Nanobody substitutions against the UPF0235 protein SAMN02745702_02688

Target, UPF0235 protein SAMN02745702_02688 from Desulfovibrionaceae (possibly a single domain of it): MPLPEYAKQHDSEHWTLDVWVQPGAKKSQVEGLHDGCLKIRLMAPAVENKANKALVAFIAKELSLKKNKVQIFRGEKNRRKTVMVEAGAEPSWPV

Starting nanobody: QVQLQESGGGLVQPGGSLRLSCAASGTTLKGSFLGWYRQAPGKERELVASISDGNSTSYAESVEGRFTISRDNVKNTLYLQMNSLKPEDTAMYYCRDFDRDSWGQGTQVTVSS

Co-folded model of the target and the binder:
């Protein structure tokens, strides 16, 4: 299976996802694709630490992973972020 | 050409400490996502510590609380401080620049009584 455009595999247990984050939403959800990124609306204020924490928690839930298996790879201060995940098998990608 | 060179490995007793260094040439480590992998005999390489472009860190469960990754952008060097070493930490340790998909040659760490 080819990976989605927003995903890349780095080793047998690590993938990254390119995401486009829109904070300040009333409900956290995947909203499809935006410019090759997985578009995510977050129920979190547009404050770097809180939005990044909410993103990590949301991605962990979406991929059925523990929070400590998800980290920001790049773009901690930007809407366009890259998130790394550790998993025992390829994740089930949202779109 | 980008080159990464690890150093600081060696033989150490259980409970001891080592500090690994990864010096870069031909590129800058500033702004890159970097990591330390290890490979024990008969096993695949595993990521043990990583540091993002914003200096956020993450660790494998087996080393959390004992290892500390850091970088020095002035010296263009990535570090791994390894404390409370166990025989299970015996492995060849490699640094990786994820942005350039570059690997070092490795430095051996052996933990034995």

The site lies mostly on target strands, taking in K8, H10, D11, H14, Q71 through R74, T82 and M84, along with loop residues S12, G75 and E76. Numbering runs sequentially along each chain and follows no antibody scheme. Every structure and binding outcome here comes from computation rather than experiment.

In the starting model, binder F33 in CDR1 rests against target Q71, F73 and M84. In CDR2, S50 and S58 hydrogen-bond to target Q71 and S56 to target E76, while D53 lies against target R74. In CDR3, R96 bonds to the backbone of target H10, F98 contacts target H10, F73 and M84, and D99 forms a salt bridge with target R74. Framework residues Y37 and L47 meet target D11 and H14, respectively. All substitutions are in the binder, and each round is built on and compared with the template, the best design so far.

1. S56H is expected to hurt binding. The CDR2 serine hydrogen-bonds to target E76, and with histidine the model finds no reliable placement for the binder. The larger ring may fit poorly beside this target loop, though there are no new contacts to confirm that. The starting design remains the template.

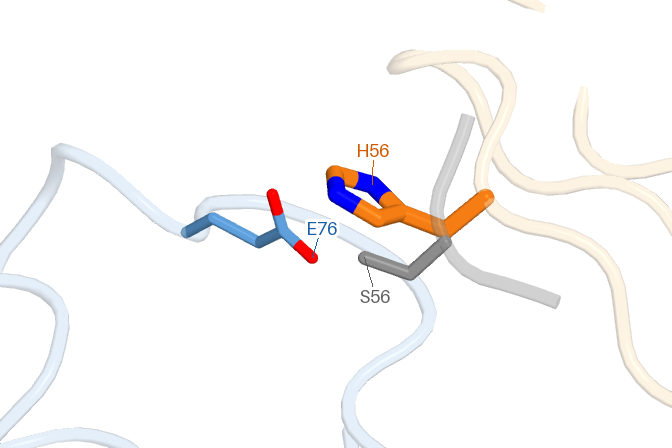
S56H beside target E76, with the old side chain in gray, the new one in orange and target residues in blue. Here and below, any dashes link polar atoms that lie close in one sampled model; the description keeps to bonds found in a majority of the models.

2. F33K gives a large predicted loss and is dropped. Phenylalanine at this CDR1 position lies against target Q71, F73 and M84, whereas the lysine variant has no dependable pose. A likely reason is the cost of burying a charge on a largely nonpolar patch.

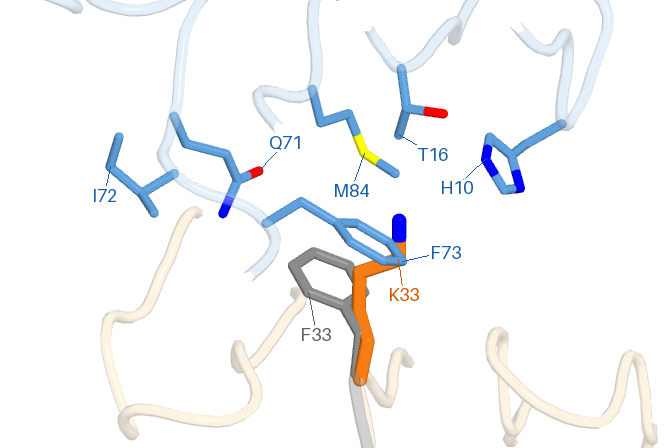
F33K laid onto the template's pose, among target H10, T16, Q71, I72, F73 and M84.

3. D53Q leaves predicted binding about the same. The CDR2 aspartate touches target R74 but sits near the like charge of E76. Glutamine removes that charge, keeps the R74 contact, and hydrogen-bonds to the backbones of target F73 and G75. Meanwhile binder F33 loses target Q71 and binder F98 loses target F73, which may cancel the benefit. The template is unchanged.

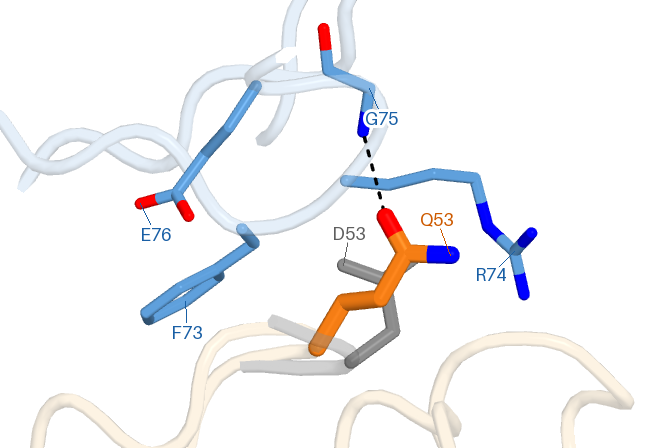
D53Q with target F73, R74, G75 and E76.

4. F33I+G54D+S56P is computed to be neutral and is not kept. The pose shifts, and I33 contacts target F73, R74 and T82, leaving Q71 and M84. D54 bonds to the backbone of target G75 and E76, where glycine only grazes E76, while P56 gives up the serine's hydrogen bond. Binder S50 and S52 gain contacts with target F73, but binder F98 loses that ring and R96 loses its bond to target H10. Gains and losses may balance.

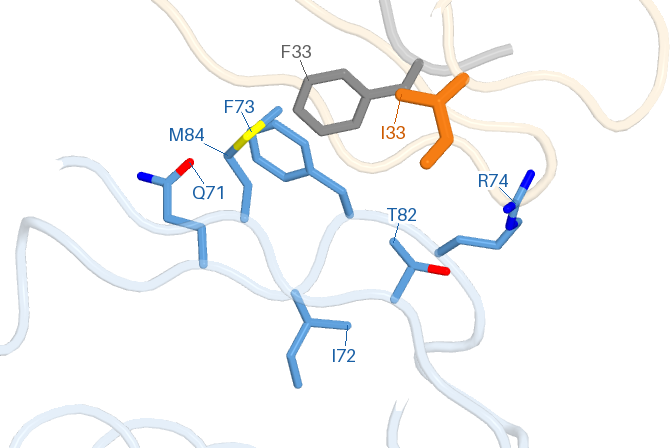
F33I with target Q71, I72, F73, R74, T82 and M84.

5. S56T is predicted to bind more weakly, so serine stays. Threonine retains a hydroxyl that could in principle bond to target E76, yet the variant cannot be placed with confidence. Keeping the hydroxyl is apparently not enough, and the added methyl may disturb the local shape of CDR2.

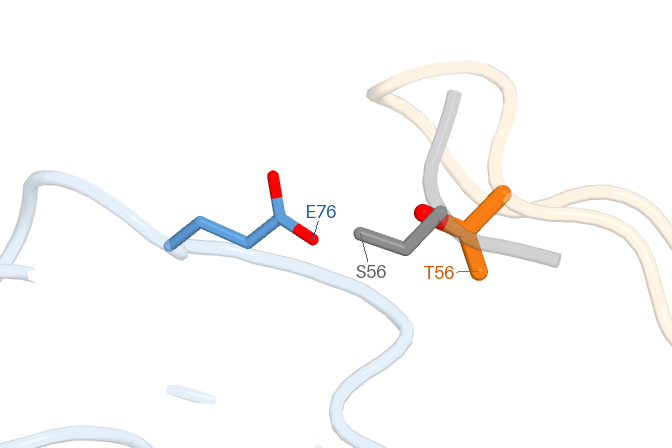
S56T next to target E76.

6. F98I is computed to be strongly unfavorable and is discarded. The CDR3 phenylalanine spans target H10, F73 and M84, and isoleucine yields no trustworthy complex. Both are hydrophobic, so the difficulty may be shape: isoleucine is shorter and branches right next to the backbone.

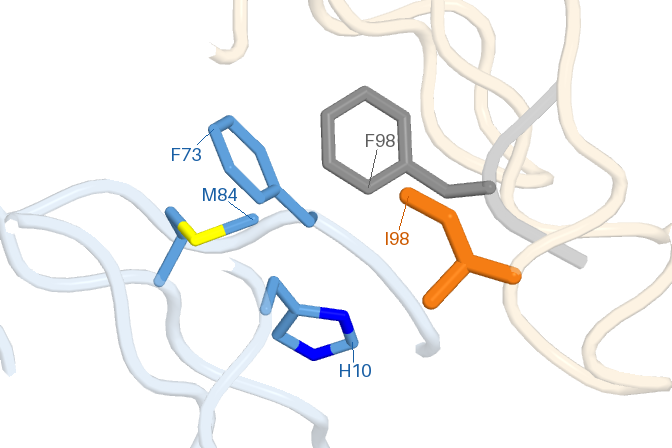
F98I with target H10, F73 and M84.

7. D53N brings a large predicted loss and is set aside. Aspartate lies against target R74, while the asparagine variant has no settled binding mode. Loss of the negative charge cannot be the whole reason, because glutamine is tolerated in round 3. The contacts do not explain the difference between the two amides.

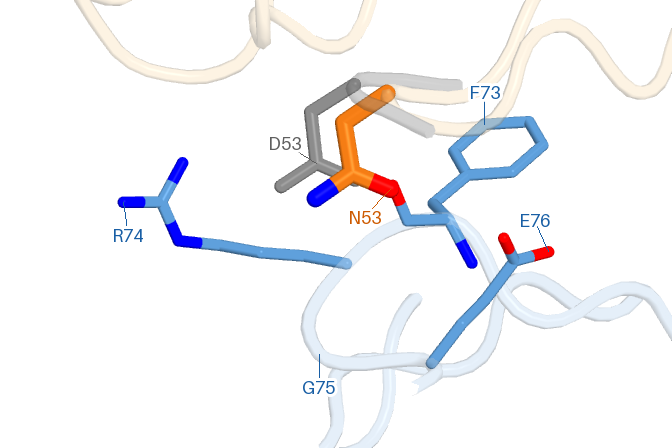
D53N alongside target F73, R74, G75 and E76.

8. S50Y makes no clear difference to predicted binding. In CDR2, the serine's hydrogen bond to target Q71 gives way to tyrosine packing against Q71 and M84. Binder F33 loses target Q71 and binder F98 loses target F73, so the new ring seems to redistribute packing without improving it. Serine is retained.

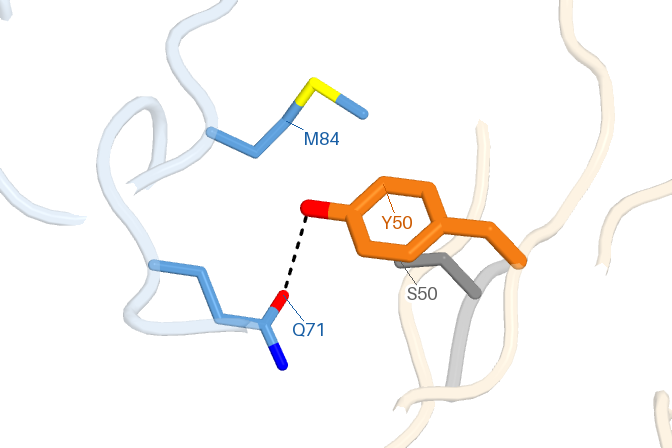
S50Y with target Q71 and M84.

9. F33I on its own is a predicted gain and becomes the template. Isoleucine keeps the contact with target F73 and exchanges Q71 and M84 for R74. Binder S50 now rests on target F73 too, and binder D53 makes a backbone-to-backbone hydrogen bond with it. A smaller nonpolar side chain may let CDR2 settle against the target strand. Comparison with round 4 suggests that G54D+S56P offsets this benefit in that setting.

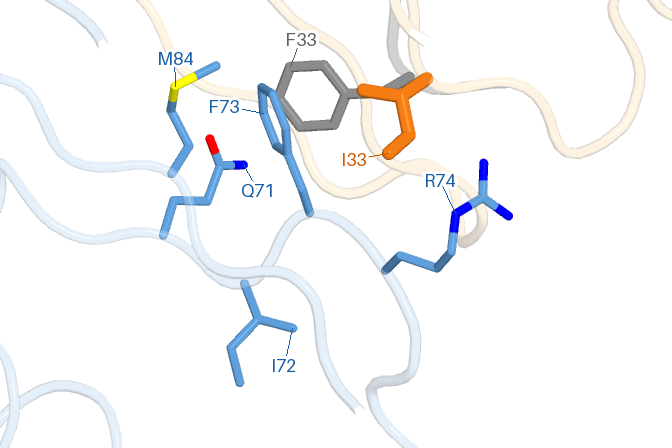
F33I among target Q71, I72, F73, R74 and M84.

10. S52G+G54D+F98L is expected to help, and all three are carried forward. G52 only brushes target F73, which the serine packs against, and D54 gains contact with target E76 despite their like charges. L98 keeps target H10, releases F73 and M84, and bonds through its backbone to target K8. Elsewhere, binder I33 reaches target T82, and binder S56 meets the target's F73 ring and I72 backbone. Some template contacts go: binder E44 loses its bond to target S12, and binder D53 loses a salt bridge to R74 and a bond to the G75 backbone. The rearrangement may suit the strands better, but no single substitution can be credited.

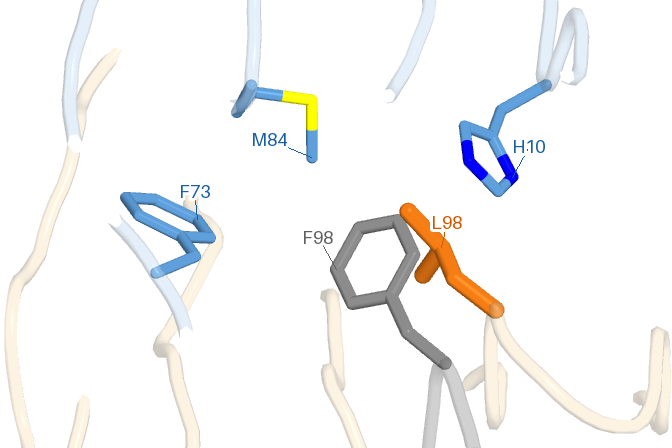
F98L with target H10, F73 and M84.

11. I33P+S50I+D53P is predicted to bind far more weakly, and the template stands. All three original residues engage target F73, and the variant gives no reliable pose. Proline restricts the backbone and lacks an amide hydrogen, so it could disrupt the pairing at position 53 or reshape CDR1. The individual effects cannot be separated.

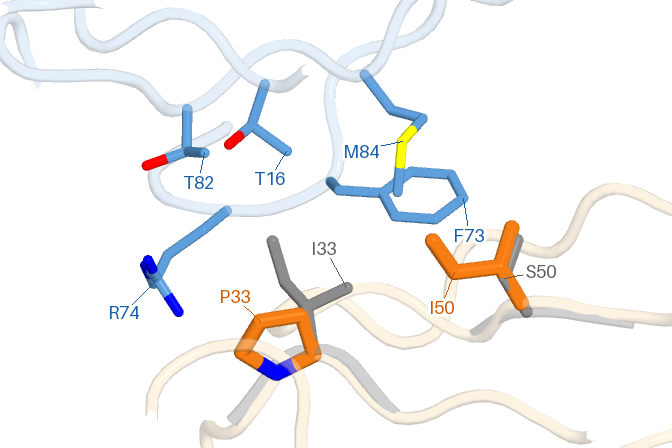
I33P and S50I laid onto the template's pose, with target T16, F73, R74, T82 and M84.

12. D53E is computed to be favorable and joins the template. Glutamate preserves the backbone pairing with target F73 and the packing against R74, and restores the bond to the G75 backbone lost in round 10. Its extra methylene may supply useful reach. Glutamine makes similar contacts without a gain in round 3, so the charge or the changed surroundings probably matter too.

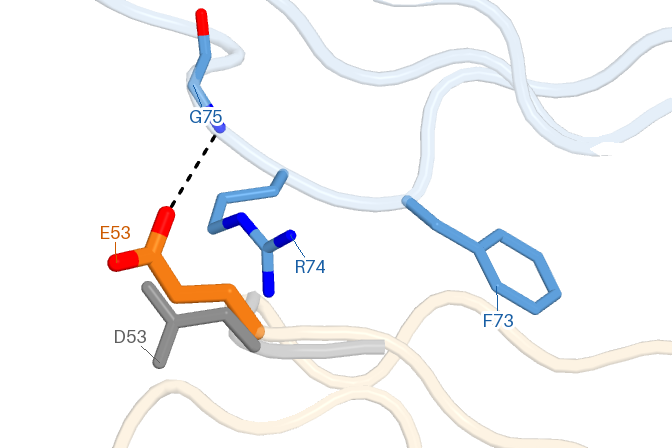
D53E with target F73, R74 and G75.

13. K30S has no appreciable predicted effect and is not adopted. Neither lysine nor serine at this CDR1 position makes a lasting contact with the target, which fits the indifference to size and charge.

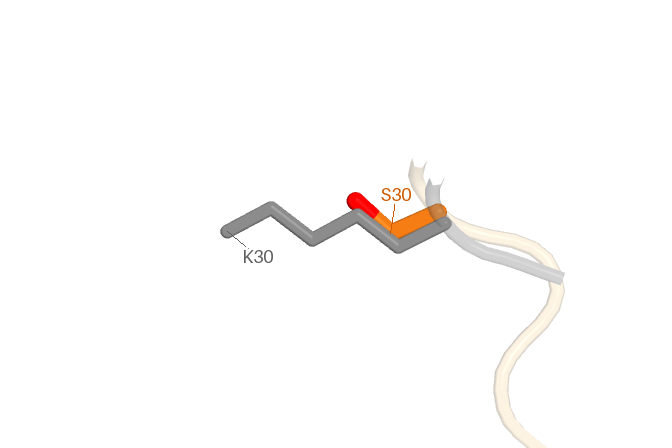
K30S, with no target residue near enough to be drawn.

14. S32T is expected neither to help nor to hurt. Serine and threonine both just graze target R74 from CDR1, so the extra methyl appears to find nothing useful to rest on. The template keeps serine.

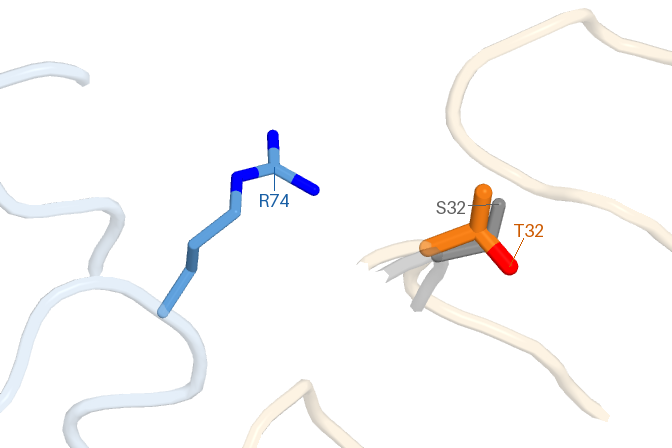
S32T near target R74.

15. S32T+N55D+S56P is predicted to bind more tightly and becomes the template. T32 still only grazes target R74, and position 55 makes no stable target contact before or after. P56 stays against target F73 but gives up the serine's bond to the I72 backbone. These contacts do not explain the gain. Since S32T alone is neutral, the CDR2 pair is the likelier source, perhaps by steadying the loop, but neither member is tested alone.

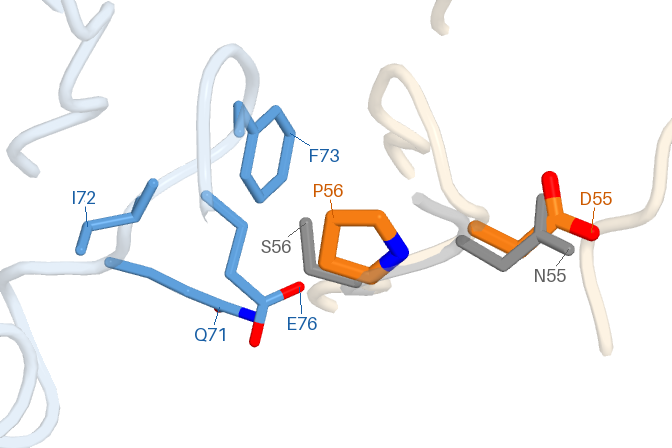
S56P and N55D with target Q71, I72, F73 and E76.

16. T32N leaves the prediction essentially level, and threonine stays. Asparagine makes the same glancing contact with target R74 as threonine and serine, suggesting that this position discriminates little among small polar side chains.

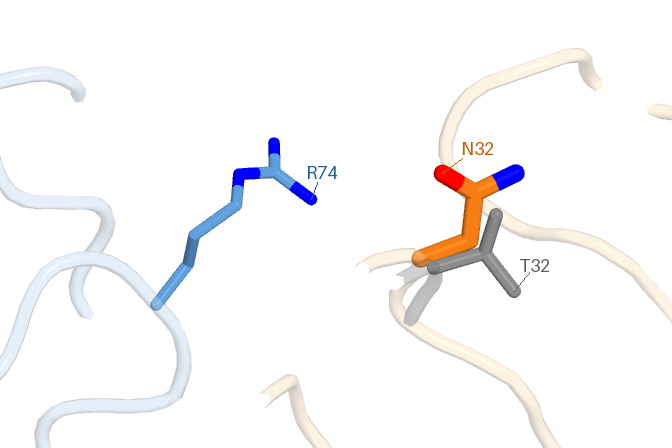
T32N near target R74.

17. D99Y is expected to hurt badly and is rejected. The CDR3 aspartate forms a salt bridge with target R74 and bonds through its backbone to target K8. Tyrosine lies against R74 and hydrogen-bonds to it, but the charge pairing and the K8 bond are gone. Binder Y37 moves from target D11 to H10, the backbone of binder L47 picks up D11, and binder S50 leaves target F73. The lost salt bridge and the added bulk plausibly both contribute.

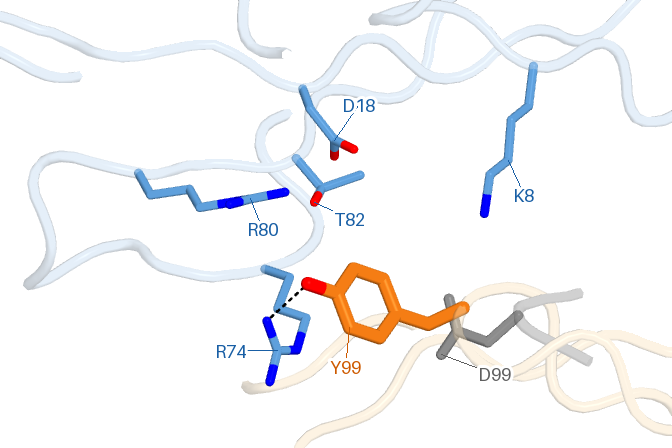
D99Y among target K8, D18, R74, R80 and T82.

18. I33N+P56Y+L98Y produces a large predicted loss and is not carried forward. In the template, I33 contacts target F73, R74 and T82, P56 contacts F73, and L98 engages K8 and H10. The variant cannot be positioned reliably. A polar residue at 33 or crowding by either tyrosine could be responsible, and this round cannot tell them apart.

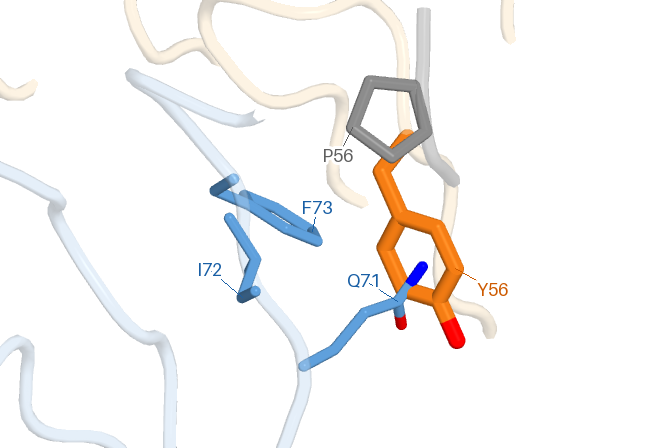
P56Y laid onto the template's pose, with target Q71, I72 and F73.

19. T57S is computed to be neutral, so the template is unchanged. Both residues hydrogen-bond to target Q71 through the CDR2 backbone, which probably explains why removing a side-chain methyl matters little.

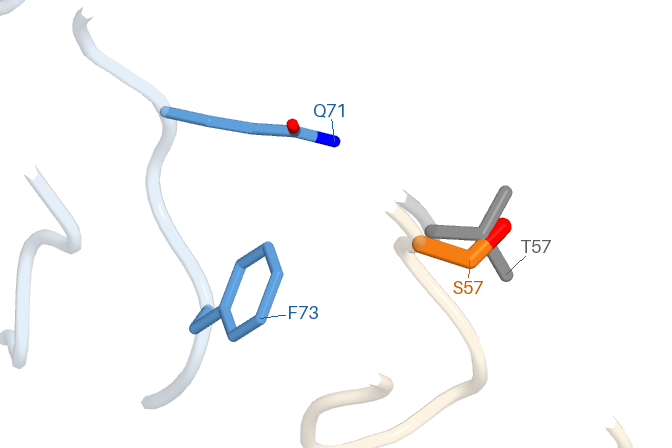
T57S with target Q71 and F73.

The best design overall is the template from round 15. It carries S32T+F33I+S52G+D53E+G54D+N55D+S56P+F98L, has a confidently modelled interface, and represents a large predicted gain over the start.

Final nanobody: QVQLQESGGGLVQPGGSLRLSCAASGTTLKGTILGWYRQAPGKERELVASIGEDDPTSYAESVEGRFTISRDNVKNTLYLQMNSLKPEDTAMYYCRDLDRDSWGQGTQVTVSS

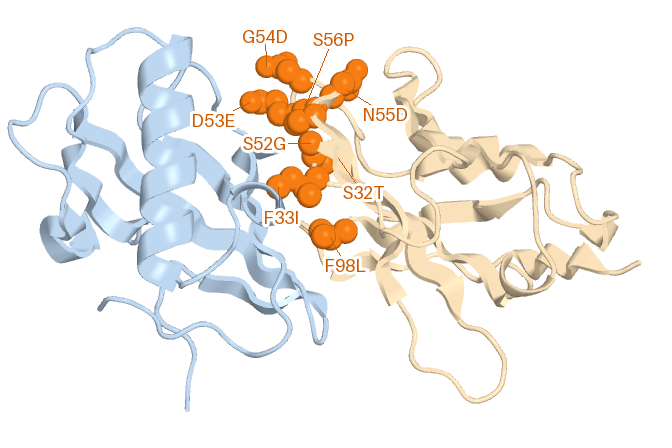
The whole final complex, with the target in pale blue, the binder in pale orange and side chains that differ from the start as orange spheres.

The predictions favor a binder that gathers around target F73 and bonds to the backbone of its strand. Binder I33, S50, P56 and S58 all contact that residue. At position 33, compact, nonpolar isoleucine does better than phenylalanine. At 53, glutamate is preferred, pairing with the target F73 backbone while engaging R74 and G75. Binder backbone bonds from G31 to target R74 and from T57 to target Q71 complete this side. Binder G52, D54, D55 and P56 fit the favored design, but enter only in combinations, and D54 remains near the like charge of target E76.

On the other side of the site, the predictions favor keeping binder D99 for its salt bridge with target R74 and its backbone bond to K8. Binder position 98 accommodates phenylalanine or, in combination, leucine against target H10. Binder R96, Y37 and L47 contact target H10, D11 and H14, respectively, although no alternatives are tried there. The single substitutions at binder positions 30, 32 and 57 matter little.

The predictions argue against lysine at binder position 33, asparagine at 53, isoleucine at 98 and tyrosine at 99, and less strongly against histidine or threonine at 56. They also disfavor the combinations that put prolines at 33 and 53, or asparagine at 33 with tyrosines at 56 and 98. Close chemical relatives can fare very differently at positions 53 and 98, so each is best judged in the template where it will be used.